Substitutions in a minibinder against an Eggerthella sinensis response regulator

The surface that the binder covered was a patch of helices and adjoining loops on a response regulator transcription factor from Eggerthella sinensis, represented here by what may be a single domain. It mixed serines and threonines with charged, aromatic and aliphatic side chains. The binder was a helical miniprotein of 88 residues.

Target sequence: EAPEDAARRLSQSIVARCDEIAAAYALSPRETEVFMLLAQGRTCSFVQEELVLAESTVKTHMSHIYGKLGVSGRQEMMDLLFGESKEKTGA

Starting binder sequence: MKKENKEKMREILKKISSDEFWDNGEDGQKNILKENIEFFGLVVLDLSEEEFEKLKERVEELVEKKDVMGLGEIVVEVEERIKEKLAQ

The predicted pose of the binder on its target:
């Protein structure tokens, strides 16, 4: 398999997973845009520049996204997206 | 405003304006709020004694519930107020 084809499939899988999570947890369209960038590993500063949003707005969105997903921060968010299932979230 | 308070505001602002702080979410937010609750309530937000007691109760509730949304909103409010005070 060519390296470019494998990378494309991985990227599409990641996007599909993010779409699935955003829908499952009812993120708004703007929250979904911020969420997608966070899931790619982008910083708060990058999100501000990319989406042309005020610093306080992005910070509020980050906190709201974490709250809606039931995670404490980026590490738990990444675990939700790509890590093993949490038995506790099944309660 | 006292020089000591300005220096403390700058120190805190440097930490809470960092990308790493917001990536950490709840842990950073609860720690900064718990460590500085009196300074934030009485110096930064200029709360009355009654309002300060309500803030303390609210923060304790948010920490207990691990409510990152609520904790983050308070930190944003504090950050904006610090920026306003330092700009004066």
């Amino acid at each position: 398999e060519a390296p470019e084809d494998a990378a494309r499939r991985l990227s599409q899988s990641i996007v599909a997973r993010c779409d699935e999570i955003a829908a499952a947890y009812a993120l708004s369209p703007r929250e979904t845009e911020v969420f997608m960038l966070l899931a790619q590993g982008r910083t708060c500063s990058f999100v501000q520049e990319e989406l042309v949003l005020a610093e306080s707005t992005v910070k509020t969105h980050m906190s709201h996204i974490y709250g809606k997903l039931g995670v404490s921060g980026r590490q738990e968010m990444m675990d939700l997206l790509f890590g093993e299932s949490k038995e506790k979230t099944g309660a | 405003m006292k020089k000591e308070n300005k220096e403390k505001m700058r120190e805190i602002l440097k930490k809470i304006s960092s990308d790493e702080f917001w990536d950490n979410g709840e842990d950073g937010q609860k720690n900064i709020l718990k460590e500085n609750i009196e300074f934030f309530g009485l110096v930064v937000l200029d709360l009355s004694e009654e309002e300060f007691e309500k803030l303390k109760e609210r923060v304790e509730e948010l920490v207990e519930k691990k409510d990152v949304m609520g904790l983050g909103e308070i930190v944003v409010e504090v950050e904006e107020r610090i920026k306003e005070k330092l700009a004066q």

Nothing was measured in a laboratory: all structures were computed, and each effect was judged from a prediction model's assessment of the interface. Every design was made from the current lead, initially the starting binder, and compared with it. Substitutions always refer to the binder.

1. K8R, in helix 1, was predicted to be neutral. Neither the lysine nor the arginine made a lasting contact with the target, and the exchange preserved a long, positively charged side chain. A conservative change away from the interface had little to act on, and the starting binder remained the current lead.

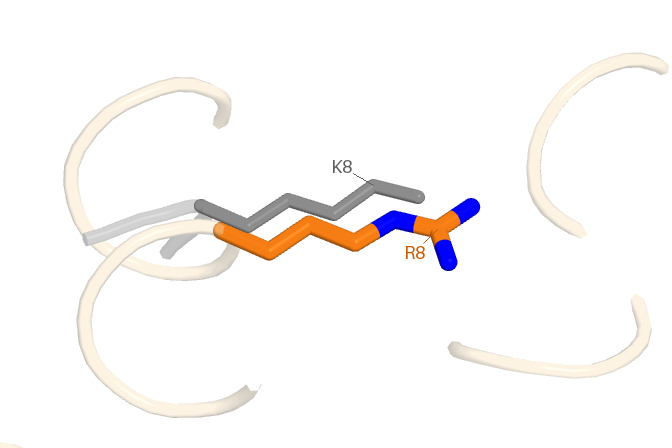
The K8R site, with no target residue near enough to draw; in the close-ups the old side chain is gray, the new one orange and target residues blue. Dashes in these pictures mark polar contacts in a single prediction; the text counts only contacts that most of the models share.

2. With E80F, in helix 5, the modelled interface deteriorated sharply. The glutamate had only grazed target S56, and the phenylalanine found no stable partner. A large hydrophobic ring may have been ill suited to this polar edge of the site, but so small a change in contacts did not explain the size of the loss. E80 was retained.

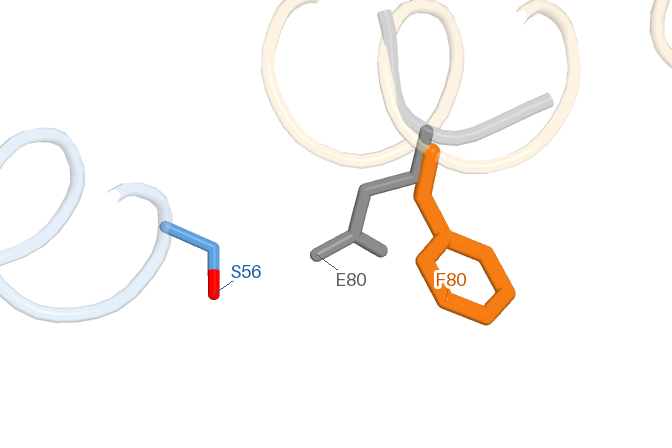
E80F beside target S56.

3. K15I, M69A and E79L together gave a better predicted binder. Position 15, in helix 1, stayed clear of the target. In helix 5, A69 lay against target H64 as the methionine had. E79 had formed a salt bridge with target K59 while sitting close to the like charge of target E55; the leucine gave up both and packed against E55. Elsewhere, the backbone of binder S17 gained a hydrogen bond to target K59, binder V76 packed against that lysine, and binder K83 no longer sat close to its positive charge. Relief of charge repulsion was a plausible contributor, although no single substitution could be credited. All three were carried forward in the new lead.

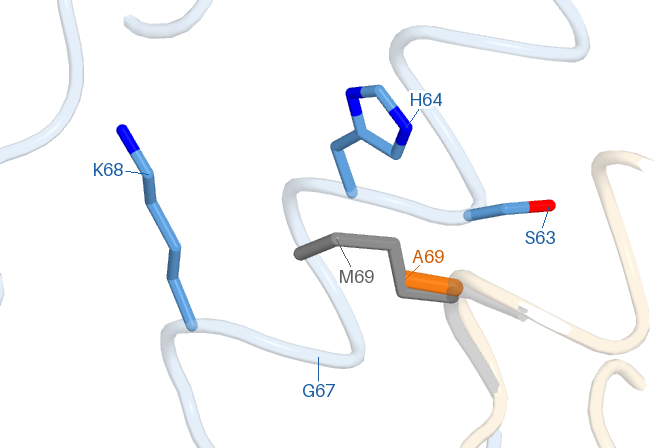
M69A with target S63, H64, G67 and K68.

4. The modelled interaction became stronger with E26F, in helix 3. Glutamate and phenylalanine both packed against S72, in a target loop, and made the same backbone-to-backbone hydrogen bond with it. That bond required no particular side chain, and the ring may have covered the loop better than a flexible acid, though the contacts did not show a clear cause. The gain came even as binder E80 lost a hydrogen bond to target S56 and moved near the like charge of target E55. This design became the current lead.

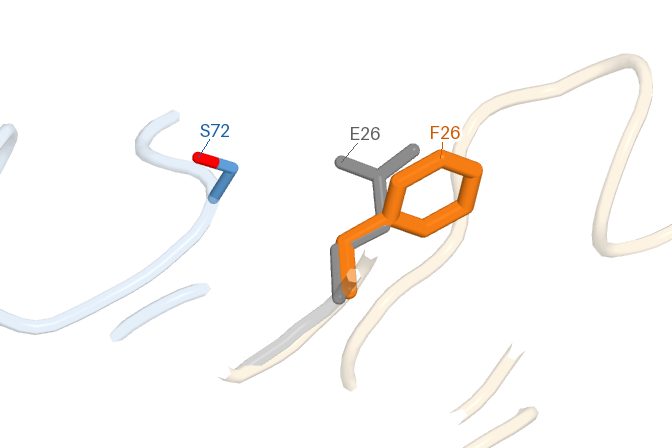
E26F next to target S72.

5. D19T, in helix 2, had a negative predicted effect. The aspartate had rested against target T43 and hydrogen-bonded to both the backbone and the side chain of target S45. Threonine instead packed against target C44 and bonded to its backbone. A carboxylate is well suited to accepting hydrogen bonds from a backbone amide and a serine hydroxyl at once, and a lone hydroxyl probably made an incomplete replacement. The lead kept D19.

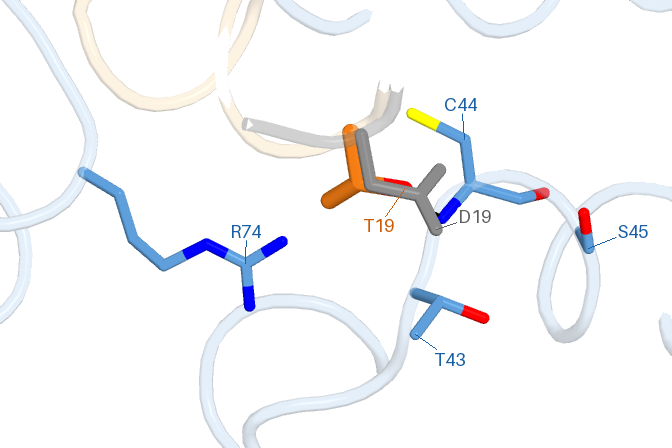
D19T among target T43, C44, S45 and R74.

6. Substituting V76A in helix 5 produced a poorer predicted binder. Valine had packed against target S56 and K59, whereas alanine only brushed target S56 and T60. Binder E80 recovered its hydrogen bond to S56 and moved away from target E55, but this did not compensate. The valine's methyl groups probably filled space against the target helix that alanine left open, and V76 stayed.

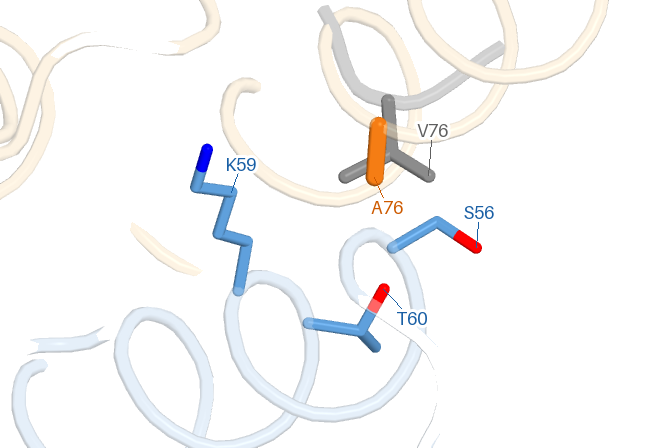
V76A facing target S56, K59 and T60.

7. V68F, also in helix 5, was predicted to be strongly deleterious. Valine had packed against target Y66, and the phenylalanine extended this contact to target S63 and S72. However, binder W22 lost its packing against target M62, and binder Q29 lost its hydrogen bond to S63. The ring appeared too large for the space, making contacts of its own at the expense of its neighbours, and it was not adopted.

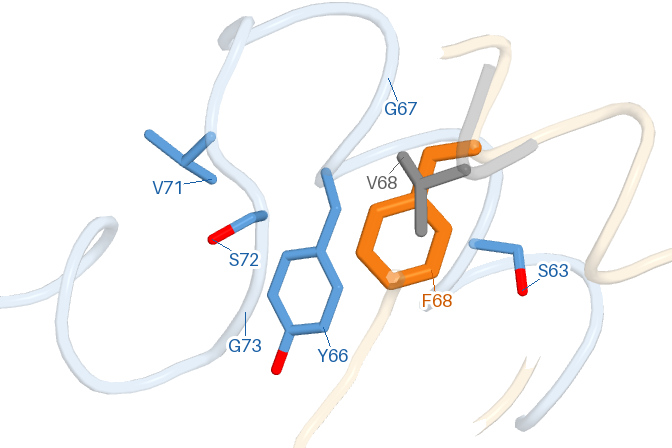
V68F surrounded by target S63, Y66, G67, V71, S72 and G73.

8. When F26W, V68I and E73F were combined, the modelled interaction became much weaker. W26 preserved the packing and backbone hydrogen bond at target S72, while I68 touched that serine as well as target Y66. The clearest loss was in helix 5, where E73 had packed against and hydrogen-bonded to target H64, and F73 made no persistent contact. Removing that polar partner was a likely factor, but added bulk at 26 or 68 could also have contributed. The lead was unchanged.

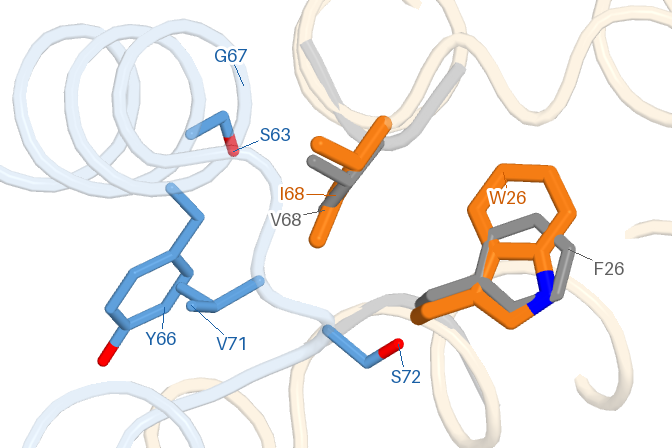
V68I and F26W with target S63, Y66, G67, V71 and S72.

9. V68Y made a much poorer predicted binder. The tyrosine reached beyond the valine's partner, target Y66, to target V71 and S72, and the hydrogen bond from binder Q29 to target S63 disappeared again. Both aromatic replacements had now cost the same bond, which supported the inference that this position had room only for a compact side chain. Valine was kept.

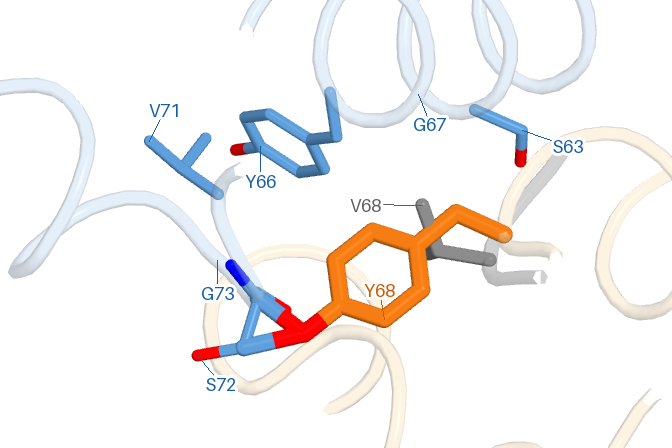
V68Y among target S63, Y66, G67, V71, S72 and G73.

10. The predicted effect of D19A, W22E and G25D together was strongly negative. The model could not place this binder reliably, so no new contacts could be assigned. In the lead, D19 had bonded to target S45, W22 in helix 2 had packed against target K59 and M62, and the loop residue G25 had lightly touched target Y66, S72 and G73. The design removed a hydrogen-bonding group, exchanged a broad hydrophobic ring for an acid and added a side chain where the loop approached the target. Any of these could have mattered, and none was carried forward.

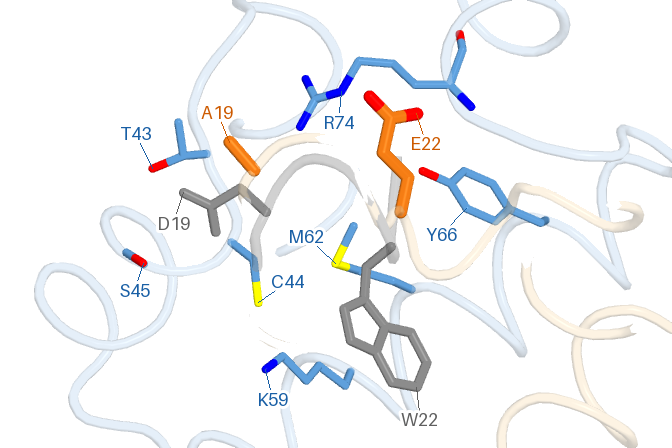
D19A and W22E, laid onto the earlier design's pose, with target T43, C44, S45, K59, M62, Y66 and R74.

11. With D19R alone, the modelled interface deteriorated severely. No reliable bound arrangement emerged to compare with the aspartate's contacts at target T43 and S45. Arginine is long and positive, and its side chain donates hydrogen bonds where aspartate accepts them. Taken with the milder loss for threonine, this suggested that the site favored a short acceptor, and D19 remained.

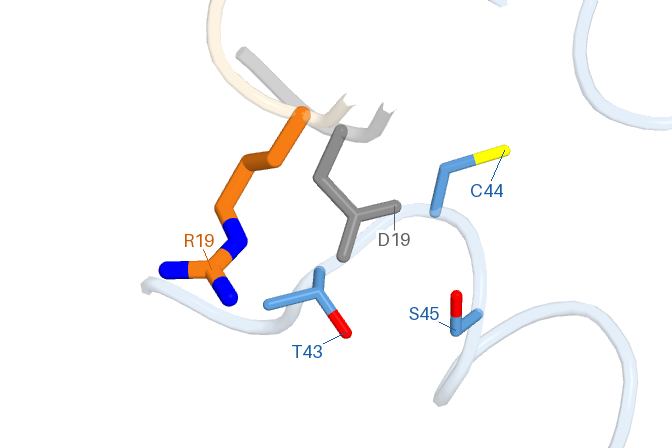
D19R, laid onto the earlier design's pose, beside target T43, C44 and S45.

12. V68N, E73N and L79R, all in helix 5, were jointly predicted to be highly deleterious. The binder's placement was again too uncertain to read. The substitutions put a polar amide where valine had met target Y66, removed the charge from the partner of target H64, and replaced the leucine against target E55 with arginine. That arginine might have paired with E55, but would also have brought positive charge near target K59. The individual effects could not be separated, and the design was set aside.

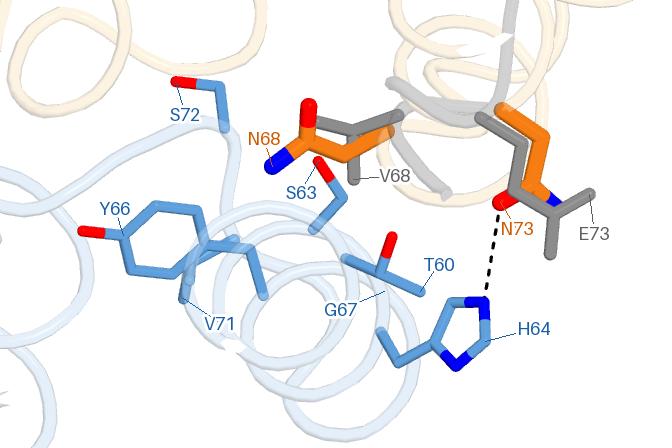
V68N and E73N with target T60, S63, H64, Y66, G67, V71 and S72.

13. E73L on its own greatly weakened the modelled interaction. The glutamate's hydrogen bond and packing with target H64 vanished, and leucine made no lasting contact in their place. Binder D19 also lost its hydrogen bonds to target S45, hinting at a wider shift across the site. Since phenylalanine had likewise failed to engage the histidine, position 73 seemed to need a polar partner for it. The lead retained its glutamate.

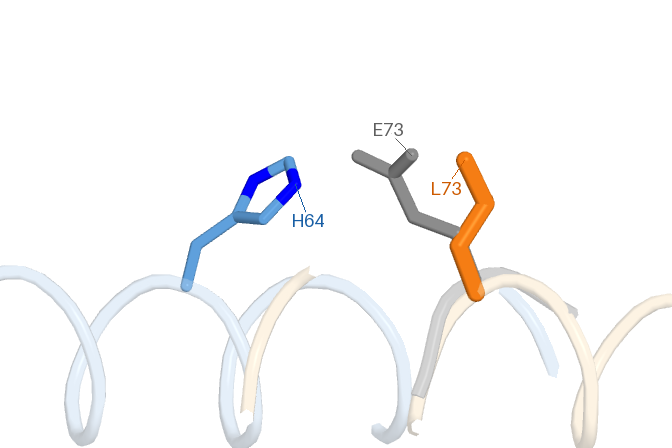
E73L opposite target H64.

14. I16V and S17K in helix 1, with A69G in helix 5, yielded a far poorer predicted binder. I16 had barely reached target K59, and V16 now bonded to it through the backbone. K17 traded the serine's backbone bond to K59 for a salt bridge with target E55. G69 lost the alanine's packing against target H64 and made a backbone-to-backbone hydrogen bond with target S63. These new polar contacts did not account for the outcome. Lost packing, or glycine's tendency to destabilize helices, may have outweighed them, but no substitution was isolated and none was kept.

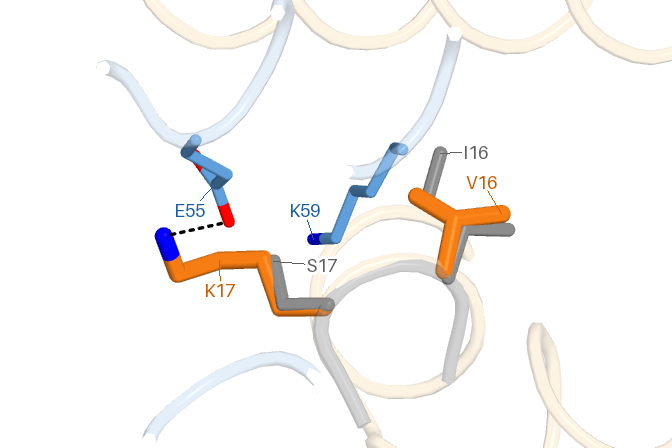
S17K and I16V near target E55 and K59.

15. D23W, in helix 2, left the modelled interface about as good as before. Tryptophan lost the aspartate's salt bridge with target R74 but kept the packing and the backbone-to-backbone hydrogen bond there. Both W23 and binder W22 gained hydrogen bonds to target Y66 through their backbones. Meanwhile, binder D19 exchanged its bonds to target S45 for packing against target C44, and binder L79 came away from target E55. Gains and losses apparently balanced, so neither the salt bridge nor the S45 bonds seemed indispensable in this arrangement. The lead stayed as it was, with D23.

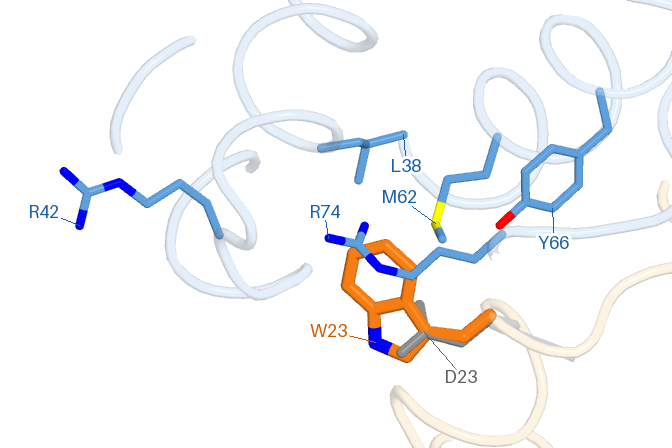
D23W with target L38, R42, M62, Y66 and R74.

16. The modelled interface improved with E73D. Aspartate maintained both the hydrogen bond and the packing with target H64, and binder E80 no longer sat close to the like charge of target E55. Being one methylene shorter, the side chain may have held its carboxylate against the histidine with less freedom, or allowed helix 5 to settle more favorably. This design became the current lead.

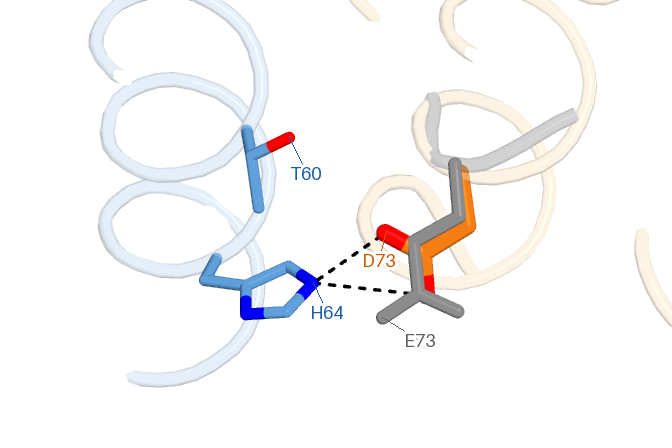
E73D beside target T60 and H64.

17. For I16W, A69H and K83N together, the predicted effect was strongly negative. The model found no dependable position for the binder. In the lead, the backbone of I16 had bonded to target K59, A69 had lain against target H64, and K83 in helix 5 had formed a salt bridge with target E55. Crowding by the new rings and loss of the charge pair were both plausible causes, but could not be told apart. These substitutions were discarded.

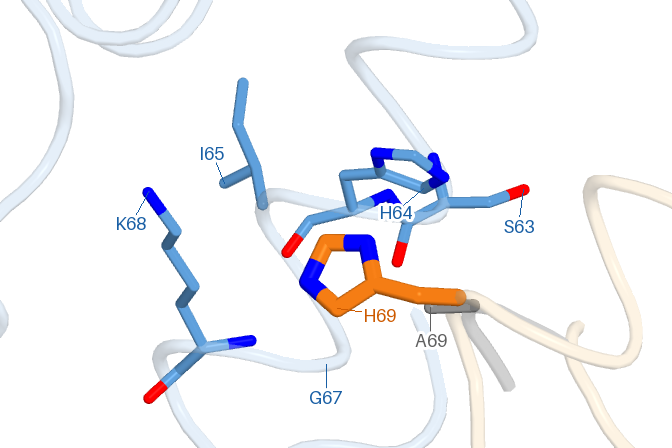
A69H, laid onto the earlier design's pose, with target S63, H64, I65, G67 and K68.

The best design overall was design 16, carrying K15I, E26F, M69A, E73D and E79L. It was a far better predicted binder than the starting sequence, and its interface was modelled with confidence.

Final binder sequence: MKKENKEKMREILKIISSDEFWDNGFDGQKNILKENIEFFGLVVLDLSEEEFEKLKERVEELVEKKDVAGLGDIVVEVLERIKEKLAQ

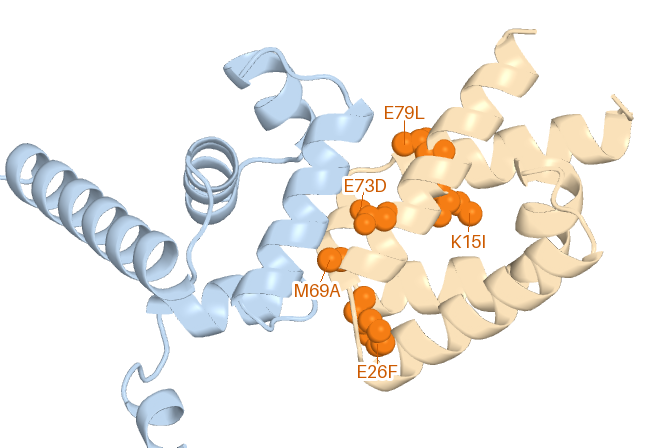
The whole final complex, with the target in pale blue, the binder in pale orange and side chains that differ from the start as orange spheres.

For this target, the predictions favored short acidic side chains at two binder positions: D19 against target T43 and S45, and D73 against target H64. Between them, they favored compact hydrophobic packing, with V68 on target Y66 and V76 on target S56 and K59. Phenylalanine was preferred to glutamate at binder position 26, over target S72. Position 23 accepted either aspartate or tryptophan, each keeping its backbone bond to target R74.

The best model also placed binder W22 on target K59 and M62, Q29 at target S63, A69 on target H64, and L79 and K83 at target E55, while the backbones of binder I16 and S17 bonded to K59. None of these positions was varied alone, so their side-chain preferences were less certain. The predictions argued against aromatic rings at binder position 68, phenylalanine at 80, a hydrophobic residue at 73, threonine or especially arginine at 19, and trimming 76 to alanine. They favored side chains that fitted the available space and preserved their neighbours' contacts over those that simply touched more of the target.